Biochemist: How does a nanobody grip β-strands that offer greasy side chains, charged groups and bare backbone side by side? That is the problem posed by large ribosomal subunit protein bL21.

The target is MSYAVIVTGGKQYKVAPGEYLKIEKLEIATGESVTFDRVLLVANGDDVNIGAPVVAGATVVAEVISQGRHDKVRIIKFRRRKHHMKRMGHRQWYTEIKITGIQA

The starting nanobody is QVQLQESGGGLVQAGGSLRLSCTTSGFTSDDYFLSWFRQAPGEEREFVGAILTRSGKTYYADSVKGRFTISRDNAKNTFYLQMNSLKTEDTAVYYCAALDLSQESGTKEPLKEYWGQGTQVTVSS

Structure prediction before any mutation:
């Protein structure tokens, strides 16, 4: 029951080996590996190593699975519903990764 | 919704002590990484220390070990930074922060992160 918390794209993610997640876009090709060296903590069951601010020597390795865009976000406001609907086309890019390991 | 508010900042002489408080509200679990950061003018935010709410285990930056202590009072929804043997280089705006760790690993969403507004600590020589 090991997990880590990594920082990427200004956001923090709780990750474990074998898991898939979508993170802020990385400019790394599908099928290539990425190594995250900003690891805030590593947990092995109840045994937690916490960084100050990062755990020295800890890394998380992942494989890039795909690049994509999030679905549109629908925002409704009483006064500007019609005009806001016309502007609901903005979507954020993401990178989907598979966590392959935590090295601490 | 989670809110954090620092208090207890002020002016203190070198060698003195000061206790900062961070009052929390809106926590939805007991699994948070509660931390203190500081930022001097023109500097990046620097980690000071943290407490895991679930275990009570504390962690400190090397620059403050032995001088600063973090504690919690669950009945008051407050965690503290006790600062002893203050030095002029401890002058900074101090922020408390919370990271919600209760989320299952492998979710598609980033962890929720919350920040206070900051409180000024000034250590005069």
């Amino acid at each position: 029951m090991s997990y880590a918390v990594i920082v990427t794209g200004g956001k923090q993610y709780k990750v474990a080996p074998g898991e898939y997640l979508k993170i802020e876009k990385l400019e790394i090709a599908t099928g290539e590996s990425v190594t995250f060296d900003r690891v805030l903590l590593v947990a092995n069951g109840d045994d937690v190593n916490i960084g100050a601010p990062v755990v020295a020597g800890a890394t998380v390795v992942a494989e890039v699975i795909s690049q994509g865009r999030h679905d549109k976000v629908r925002i409704i406001k009483f006064r500007r519903r019609k005009h806001h609907m016309k502007r609901m086309g903005h979507r954020q890019w993401y990178t989907e990764i598979k966590i392959t390991g935590i090295q601490a | 919704q989670v809110q954090l508010q620092e208090s207890g900042g002020g002016l203190v002489q070198a060698g003195g002590s000061l206790r900062l408080s961070c009052t929390t509200s809106g926590f939805t679990s007991d699994d948070y990484f509660l931390s203190w950061f500081r930022q001097a003018p023109g500097e990046e935010r620097e980690f000071v220390g943290a407490i895991l709410t679930r275990s009570g285990k504390t962690y400190y930056a090397d620059s403050v070990k032995g001088r600063f202590t973090i504690s919690r009072d669950n009945a008051k929804n407050t965690f503290y930074l006790q600062m002893n043997s203050l030095k002029t280089e401890d002058t900074a705006v101090y922020y408390c922060a919370a990271l919600d760790l209760s989320q299952e690993s492998g979710t598609k969403e980033p962890l929720k992160e919350y920040w206070g507004q900051g409180t000024q600590v000034t250590v005069s020589s």

Structural biologist: All structures and binding effects here are computed, not measured. Numbering is sequential along each chain, with no antibody scheme. Each trial makes swaps in the best nanobody so far, the reference.

Biochemist: Were the binder to carry Leu101→Gly in CDR3, how would it fare?

Structural biologist: Likely worse than the reference. Leucine rests against target Leu41 while its backbone hydrogen-bonds to target Lys14. The variant cannot be placed reliably, but glycine plausibly sacrifices that packing and loosens the loop.

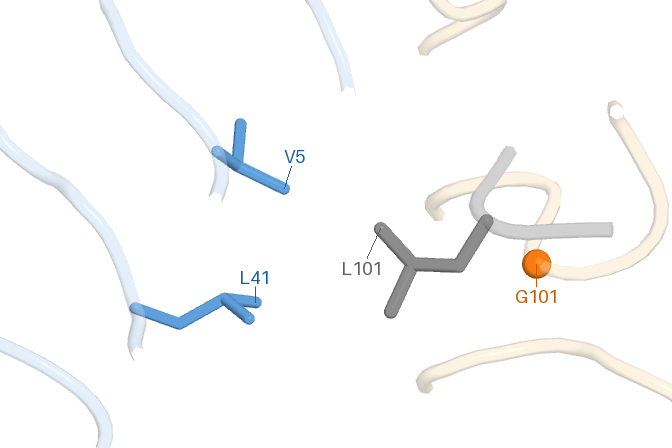
Leu101→Gly near target Val5 and Leu41, with the old side chain gray, the new orange and target residues blue. In every panel, a dashed line is a polar contact in that particular model; the text goes by what most predictions agree on, which may be fewer bonds.

Biochemist: Which direction does binding move with Gly106→Arg and Leu111→Ile in CDR3?

Structural biologist: It is predicted to stay about flat, so neither is kept. Leu111 touches target Val5, Gln12, Tyr13 and Lys14 and pairs backbones with Gln12. Isoleucine retains only Lys14, and arginine merely grazes the target. The nanobody shifts, and new contacts from its Phe33 may compensate.

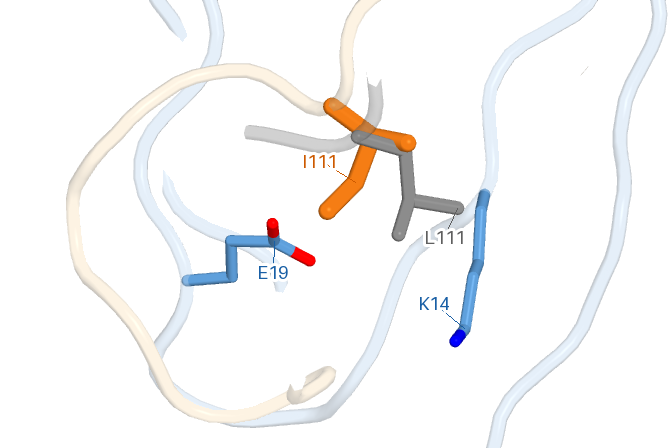
Leu111→Ile near target Lys14 and Glu19, with the old binder overlaid on the new pose.

Biochemist: Rate Pro110→Thr with Leu111→Tyr in CDR3: helps, hurts, or neutral?

Structural biologist: Neutral, by prediction, so the reference stands. Threonine loses proline's packing against target Lys11 and Tyr13, and the new tyrosine holds only Tyr13. The binder shifts again, its Phe33 and Phe37 meeting target Gln12, perhaps offsetting the losses.

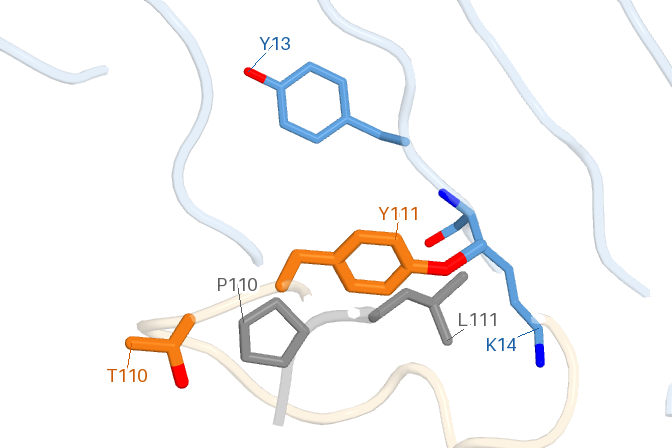
Leu111→Tyr and Pro110→Thr near target Tyr13 and Lys14, with the old binder overlaid on the new pose.

Biochemist: Does Tyr59→Phe in CDR2, with Leu101→Arg and Gly106→Leu, raise, lower or preserve binding?

Structural biologist: It lowers predicted binding and leaves the pose uncertain. Phenylalanine lacks the hydroxyl for Tyr59's bond to the target's Val48 backbone, and arginine would bring charge toward target Leu41. Either could matter.

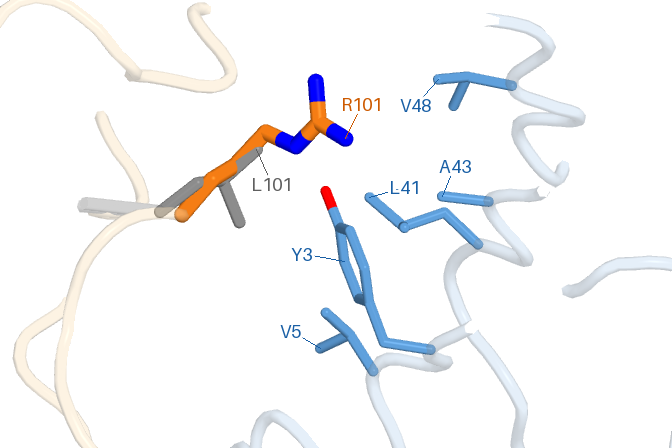
Leu101→Arg, overlaid on the earlier pose, near target Val5, Leu41 and Val48.

Biochemist: Does Lys57→Val in CDR2 damage binding?

Structural biologist: It doesn't; modelled binding is stable. Lysine's hydrogen bond to the target's Val48 backbone disappears without replacement, suggesting it contributes little. The reference keeps lysine.

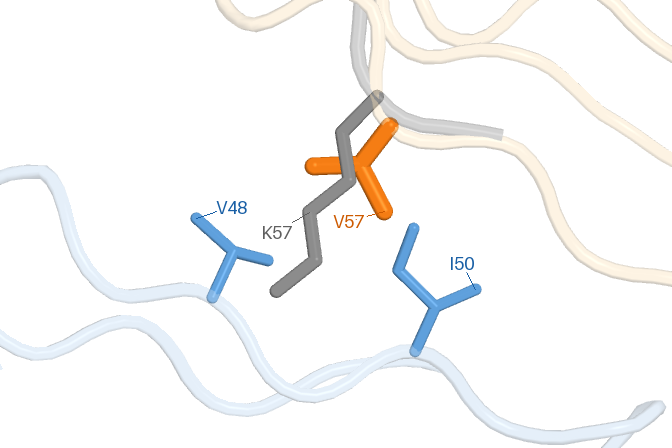
Lys57→Val near target Val48 and Ile50.

Biochemist: How would the binder fare with Phe33→Trp in CDR1 and Lys108→Asp in CDR3?

Structural biologist: Likely better, and both are carried forward. Tryptophan extends phenylalanine's contact with target Ile50 to Leu40 and Leu41. Lys108 hardly reaches target Lys22, whereas aspartate packs against it and bonds to its backbone. Removing like-charge repulsion may help, though the credit cannot be divided.

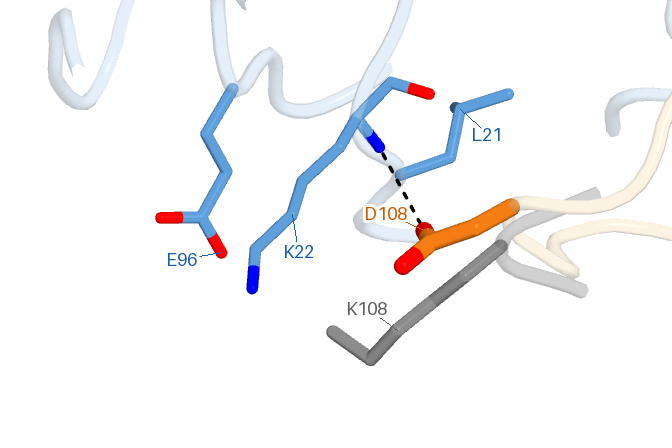
Lys108→Asp near target Leu21, Lys22 and Glu96.

Biochemist: Which way does binding move with Trp33→Leu, Leu101→Lys and Asp108→Glu?

Structural biologist: Sharply downward in the prediction, with no dependable pose. Lysine puts charge where leucine meets target Leu41, and glutamate may be too long for aspartate's bond to target Lys22. Leucine also offers less surface than tryptophan, so the cause is unresolved.

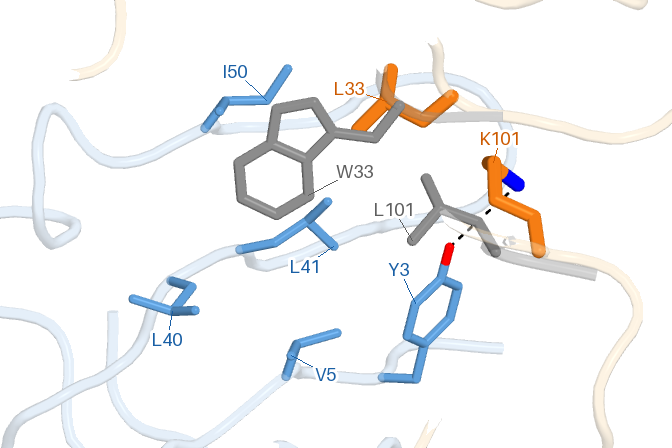
Leu101→Lys and Trp33→Leu near target Val5, Leu40, Leu41 and Ile50.

Biochemist: Do Trp33→Tyr, Lys57→Leu and, in CDR3, Ser105→Trp help, hurt or do neither?

Structural biologist: They are expected to hurt. Tyrosine loses target Leu40, and position 57 stays marginal. Trp105 touches more residues than serine but forfeits its hydrogen bond to target Glu19. Broader contact need not mean a better fit.

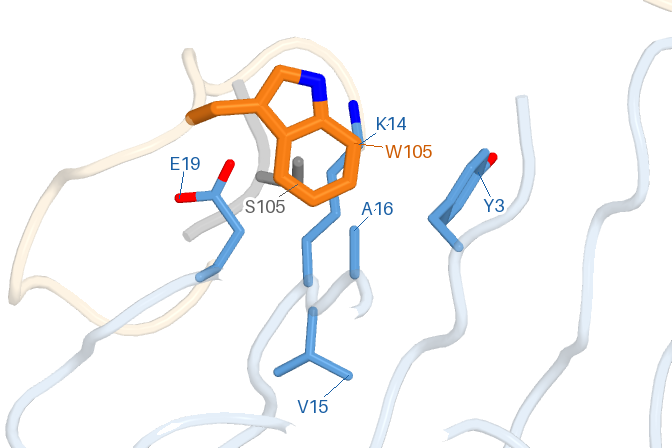
Ser105→Trp near target Tyr3, Lys14, Val15, Ala16 and Glu19.

Biochemist: Do Ser102→Gly, Ser105→Ile and Leu111→Phe, all in CDR3, raise, lower or preserve binding?

Structural biologist: They lower computed binding greatly. No trustworthy pose emerges, so I can only infer why: isoleucine lacks serine's hydroxyl for target Glu19, phenylalanine may fit poorly beside target Val5, and glycine adds flexibility.

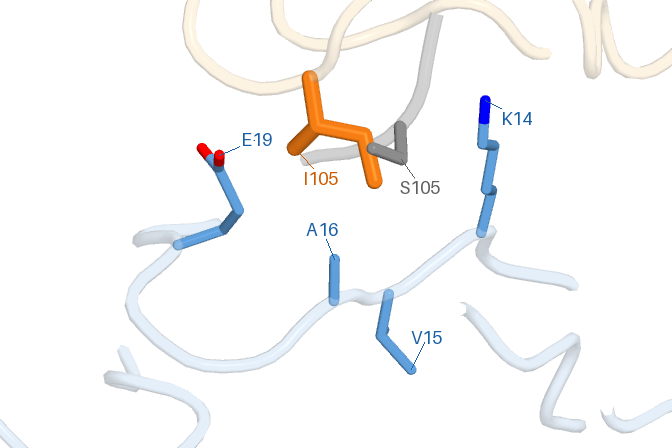
Ser105→Ile near target Lys14, Val15, Ala16 and Glu19.

Biochemist: Does Gly106→Val alone damage binding?

Structural biologist: It does; predicted binding suffers. In this reference, glycine's backbone bonds to target Glu19 and the Lys14 backbone. Valine trades those bonds for packing on target Val15, Ala16, Glu19 and Leu21, while binder Leu101 and Ser105 lose contacts. A side chain here seems to disturb the loop's close approach.

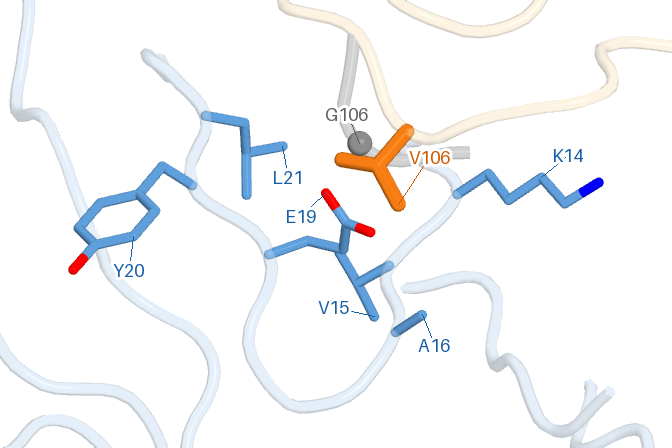
Gly106→Val near target Lys14, Val15, Ala16, Glu19 and Leu21.

Biochemist: Were CDR3 to carry Thr107→Ser and Asp108→Pro, how would the binder fare?

Structural biologist: Likely worse than the reference. Position 107 only skims the target either way. Proline gives up aspartate's packing and hydrogen bond with target Lys22, and its ring may constrain the loop awkwardly.

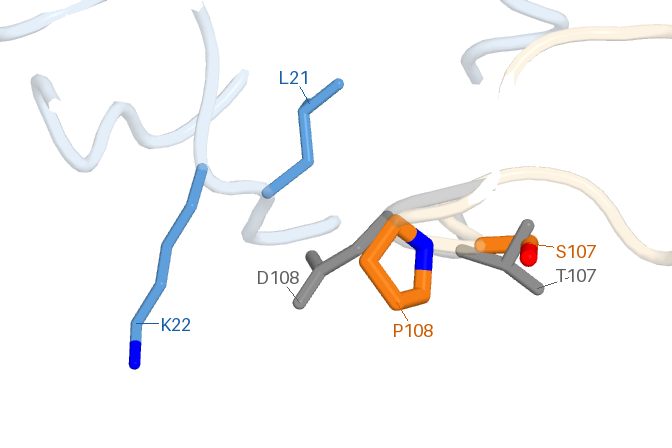
Asp108→Pro and Thr107→Ser near target Leu21 and Lys22.

Biochemist: Where does binding go with Leu99→Ser and Gly106→Thr in CDR3?

Structural biologist: Downward, as modelled. Position 99 only brushes target Gln12 before and after. Threonine, branched like valine, loses glycine's bonds to target Lys14 and Glu19, making it the likelier cause.

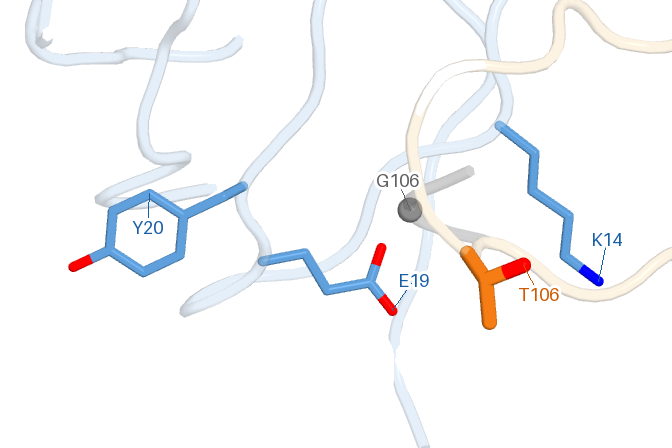
Gly106→Thr near target Lys14, Glu19 and Tyr20.

Biochemist: Rate Thr107→Ser by itself: helps, hurts, or neutral?

Structural biologist: It helps predicted binding and joins the reference. Both residues scarcely reach target Tyr13 and Leu21, so contacts don't explain why dropping a methyl group pays. The result does implicate Pro108 in the earlier pairing.

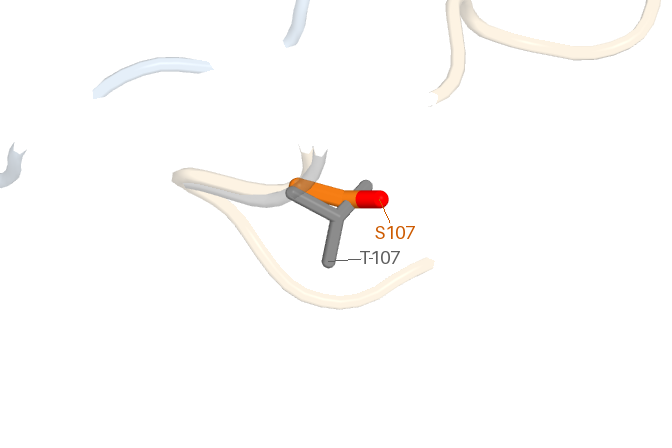
Thr107→Ser, with no target residue close enough to draw.

Biochemist: Does Trp33→Leu, with Gln103→Pro and Glu113→Gln in CDR3, raise, lower or preserve binding?

Structural biologist: It raises computed binding, and all three stay. Leucine keeps target Ile50 but loses Leu40 and Leu41. Pro103 preserves the backbone bond to target Lys14, and Gln113 the bond to target Gln12. The contacts show no gain; proline may stiffen the loop usefully, but no swap is isolated.

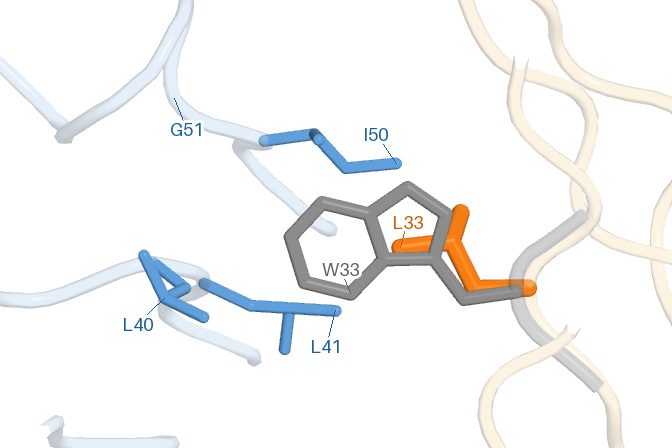
Trp33→Leu near target Leu40, Leu41, Ile50 and Gly51.

Biochemist: Do Gly106→Leu, Asp108→Asn and Leu111→Phe damage binding?

Structural biologist: They do; modelled binding suffers badly. The original residues bond to the target backbone at Lys14, Lys22 and Gln12 respectively. No replacement holds a lasting contact, and the nanobody shifts, apparently having lost several anchors at once.

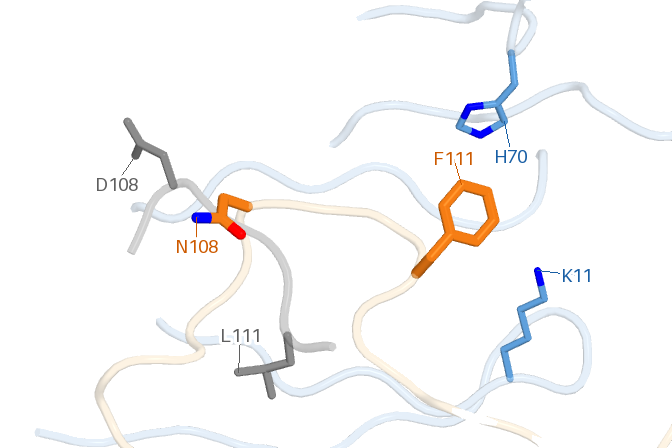
Leu111→Phe and Asp108→Asn near target Lys11 and His70, with the old binder overlaid on the new pose.

Biochemist: How would a binder with Ser105→Arg and Gly106→Lys fare?

Structural biologist: Likely far worse than the reference. Positive charges might seem suited to target Glu19, yet both positions lose their hydrogen bonds to it, and the backbone pairing with target Lys14 goes too. Bulk, or repulsion from Lys14, may outweigh any attraction.

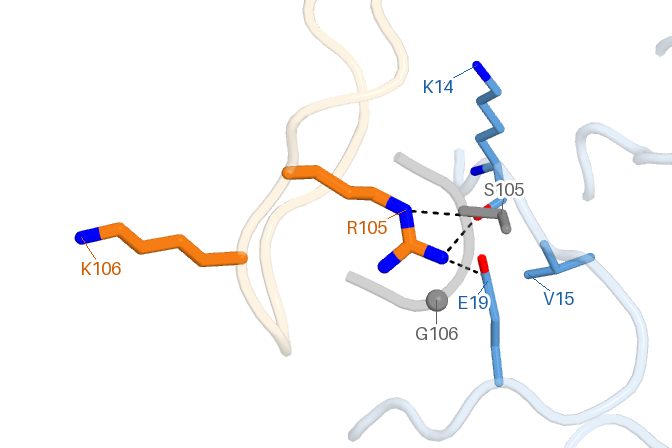
Ser105→Arg and Gly106→Lys near target Lys14, Val15 and Glu19, with the old binder overlaid on the new pose.

Biochemist: Which direction does binding take with Ser102→Asp and Ser105→Trp?

Structural biologist: Steeply downward, by prediction. Aspartate forms no salt bridge to target Lys14, and tryptophan loses serine's contacts. Binder Pro103 and Gly106 also lose their backbone hydrogen bonds, suggesting that this whole stretch is unseated.

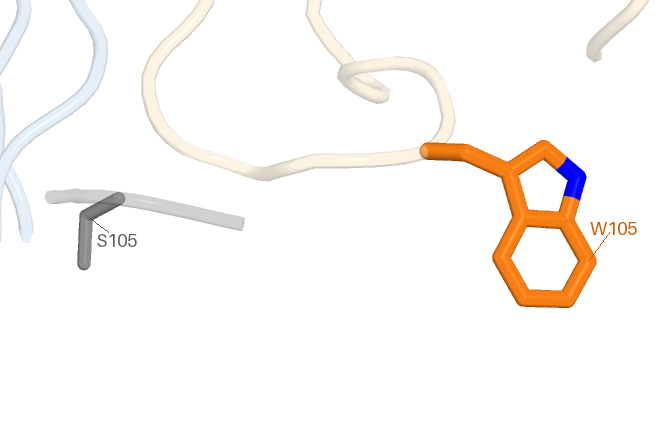
Ser105→Trp, with the old binder overlaid on the new pose and no target residue close enough to draw.

Biochemist: Is Leu33→Ile with Tyr59→Asn helpful, harmful or neutral?

Structural biologist: Helpful, as computed, and both are kept. Position 33 moves its packing from target Ile50 to Leu41. Where tyrosine bonds to the target's Val48 backbone, the shorter asparagine bonds to that of Ile50 and lies against Gly51 and Ala52. Binder Lys57 regains its bond to target Val48, and binder Leu99 its contact with target Gln12. Either swap could drive the gain.

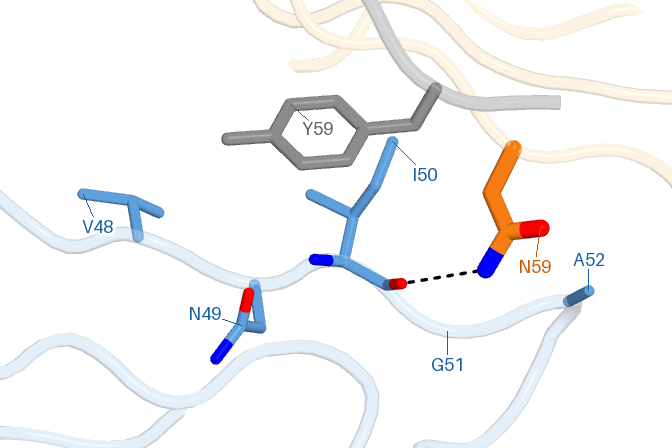
Tyr59→Asn near target Val48, Ile50, Gly51 and Ala52.

Biochemist: Do Ser107→Asn and Leu111→Glu damage binding?

Structural biologist: They do; expected binding falls. Asparagine finds no stable partner. Glutamate touches only target Tyr13, losing leucine's packing and its backbone bond with target Gln12, and the binder shifts. A carboxylate probably suits the surface around target Val5 poorly.

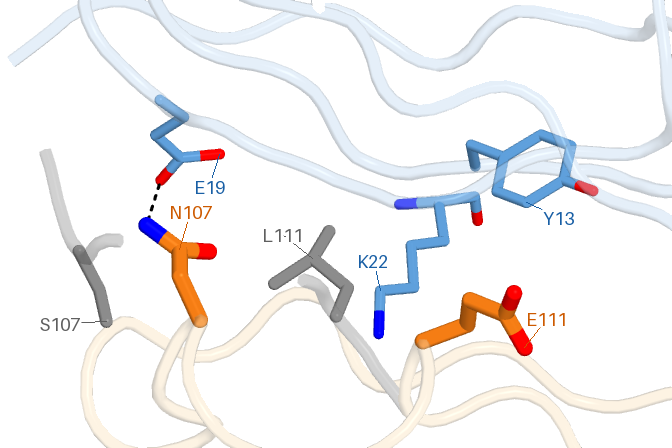
Leu111→Glu and Ser107→Asn near target Tyr13, Glu19 and Lys22, with the old binder overlaid on the new pose.

Biochemist: Which design ranks best overall?

Structural biologist: The one carrying Phe33→Ile, Tyr59→Asn, Gln103→Pro, Thr107→Ser, Lys108→Asp and Glu113→Gln. It is predicted to bind far better than the start, with a confidently modelled interface.

Its sequence is QVQLQESGGGLVQAGGSLRLSCTTSGFTSDDYILSWFRQAPGEEREFVGAILTRSGKTNYADSVKGRFTISRDNAKNTFYLQMNSLKTEDTAVYYCAALDLSPESGSDEPLKQYWGQGTQVTVSS

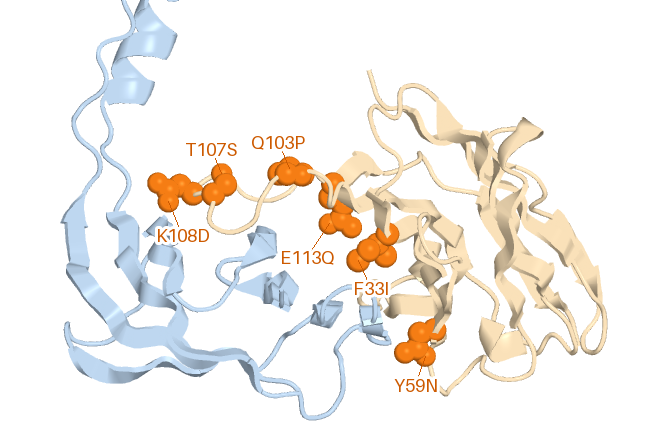
The final complex, with the target pale blue, the binder pale orange and side chains that differ from the start as orange spheres.

Biochemist: What does this target want from a binder?

Structural biologist: The predictions favor a CDR3 that lies close enough for backbone hydrogen bonds: positions 101, 103 and 106 to target Lys14, and 111 to target Gln12. They favor small Ser105 and Gly106 beside target Glu19, serine at 107, aspartate at 108 against target Lys22, and leucines at 101 and 111.

Elsewhere they favor hydrophobic packing, with binder Ile33 on target Leu41, binder Leu52 on target Val48 and Ile50, and framework Phe47 on target Ala52 and Pro53. Position 59 appears to suit a side chain that bonds to the target backbone.

They argue against bulk at 105 and 106, glycine or positive charge at 101, and proline at 108. Every variant replacing Leu111 shifts or loses its pose, and none improves. Since most swaps come in groups, the firmest single-position evidence concerns Leu101, Gly106 and Ser107.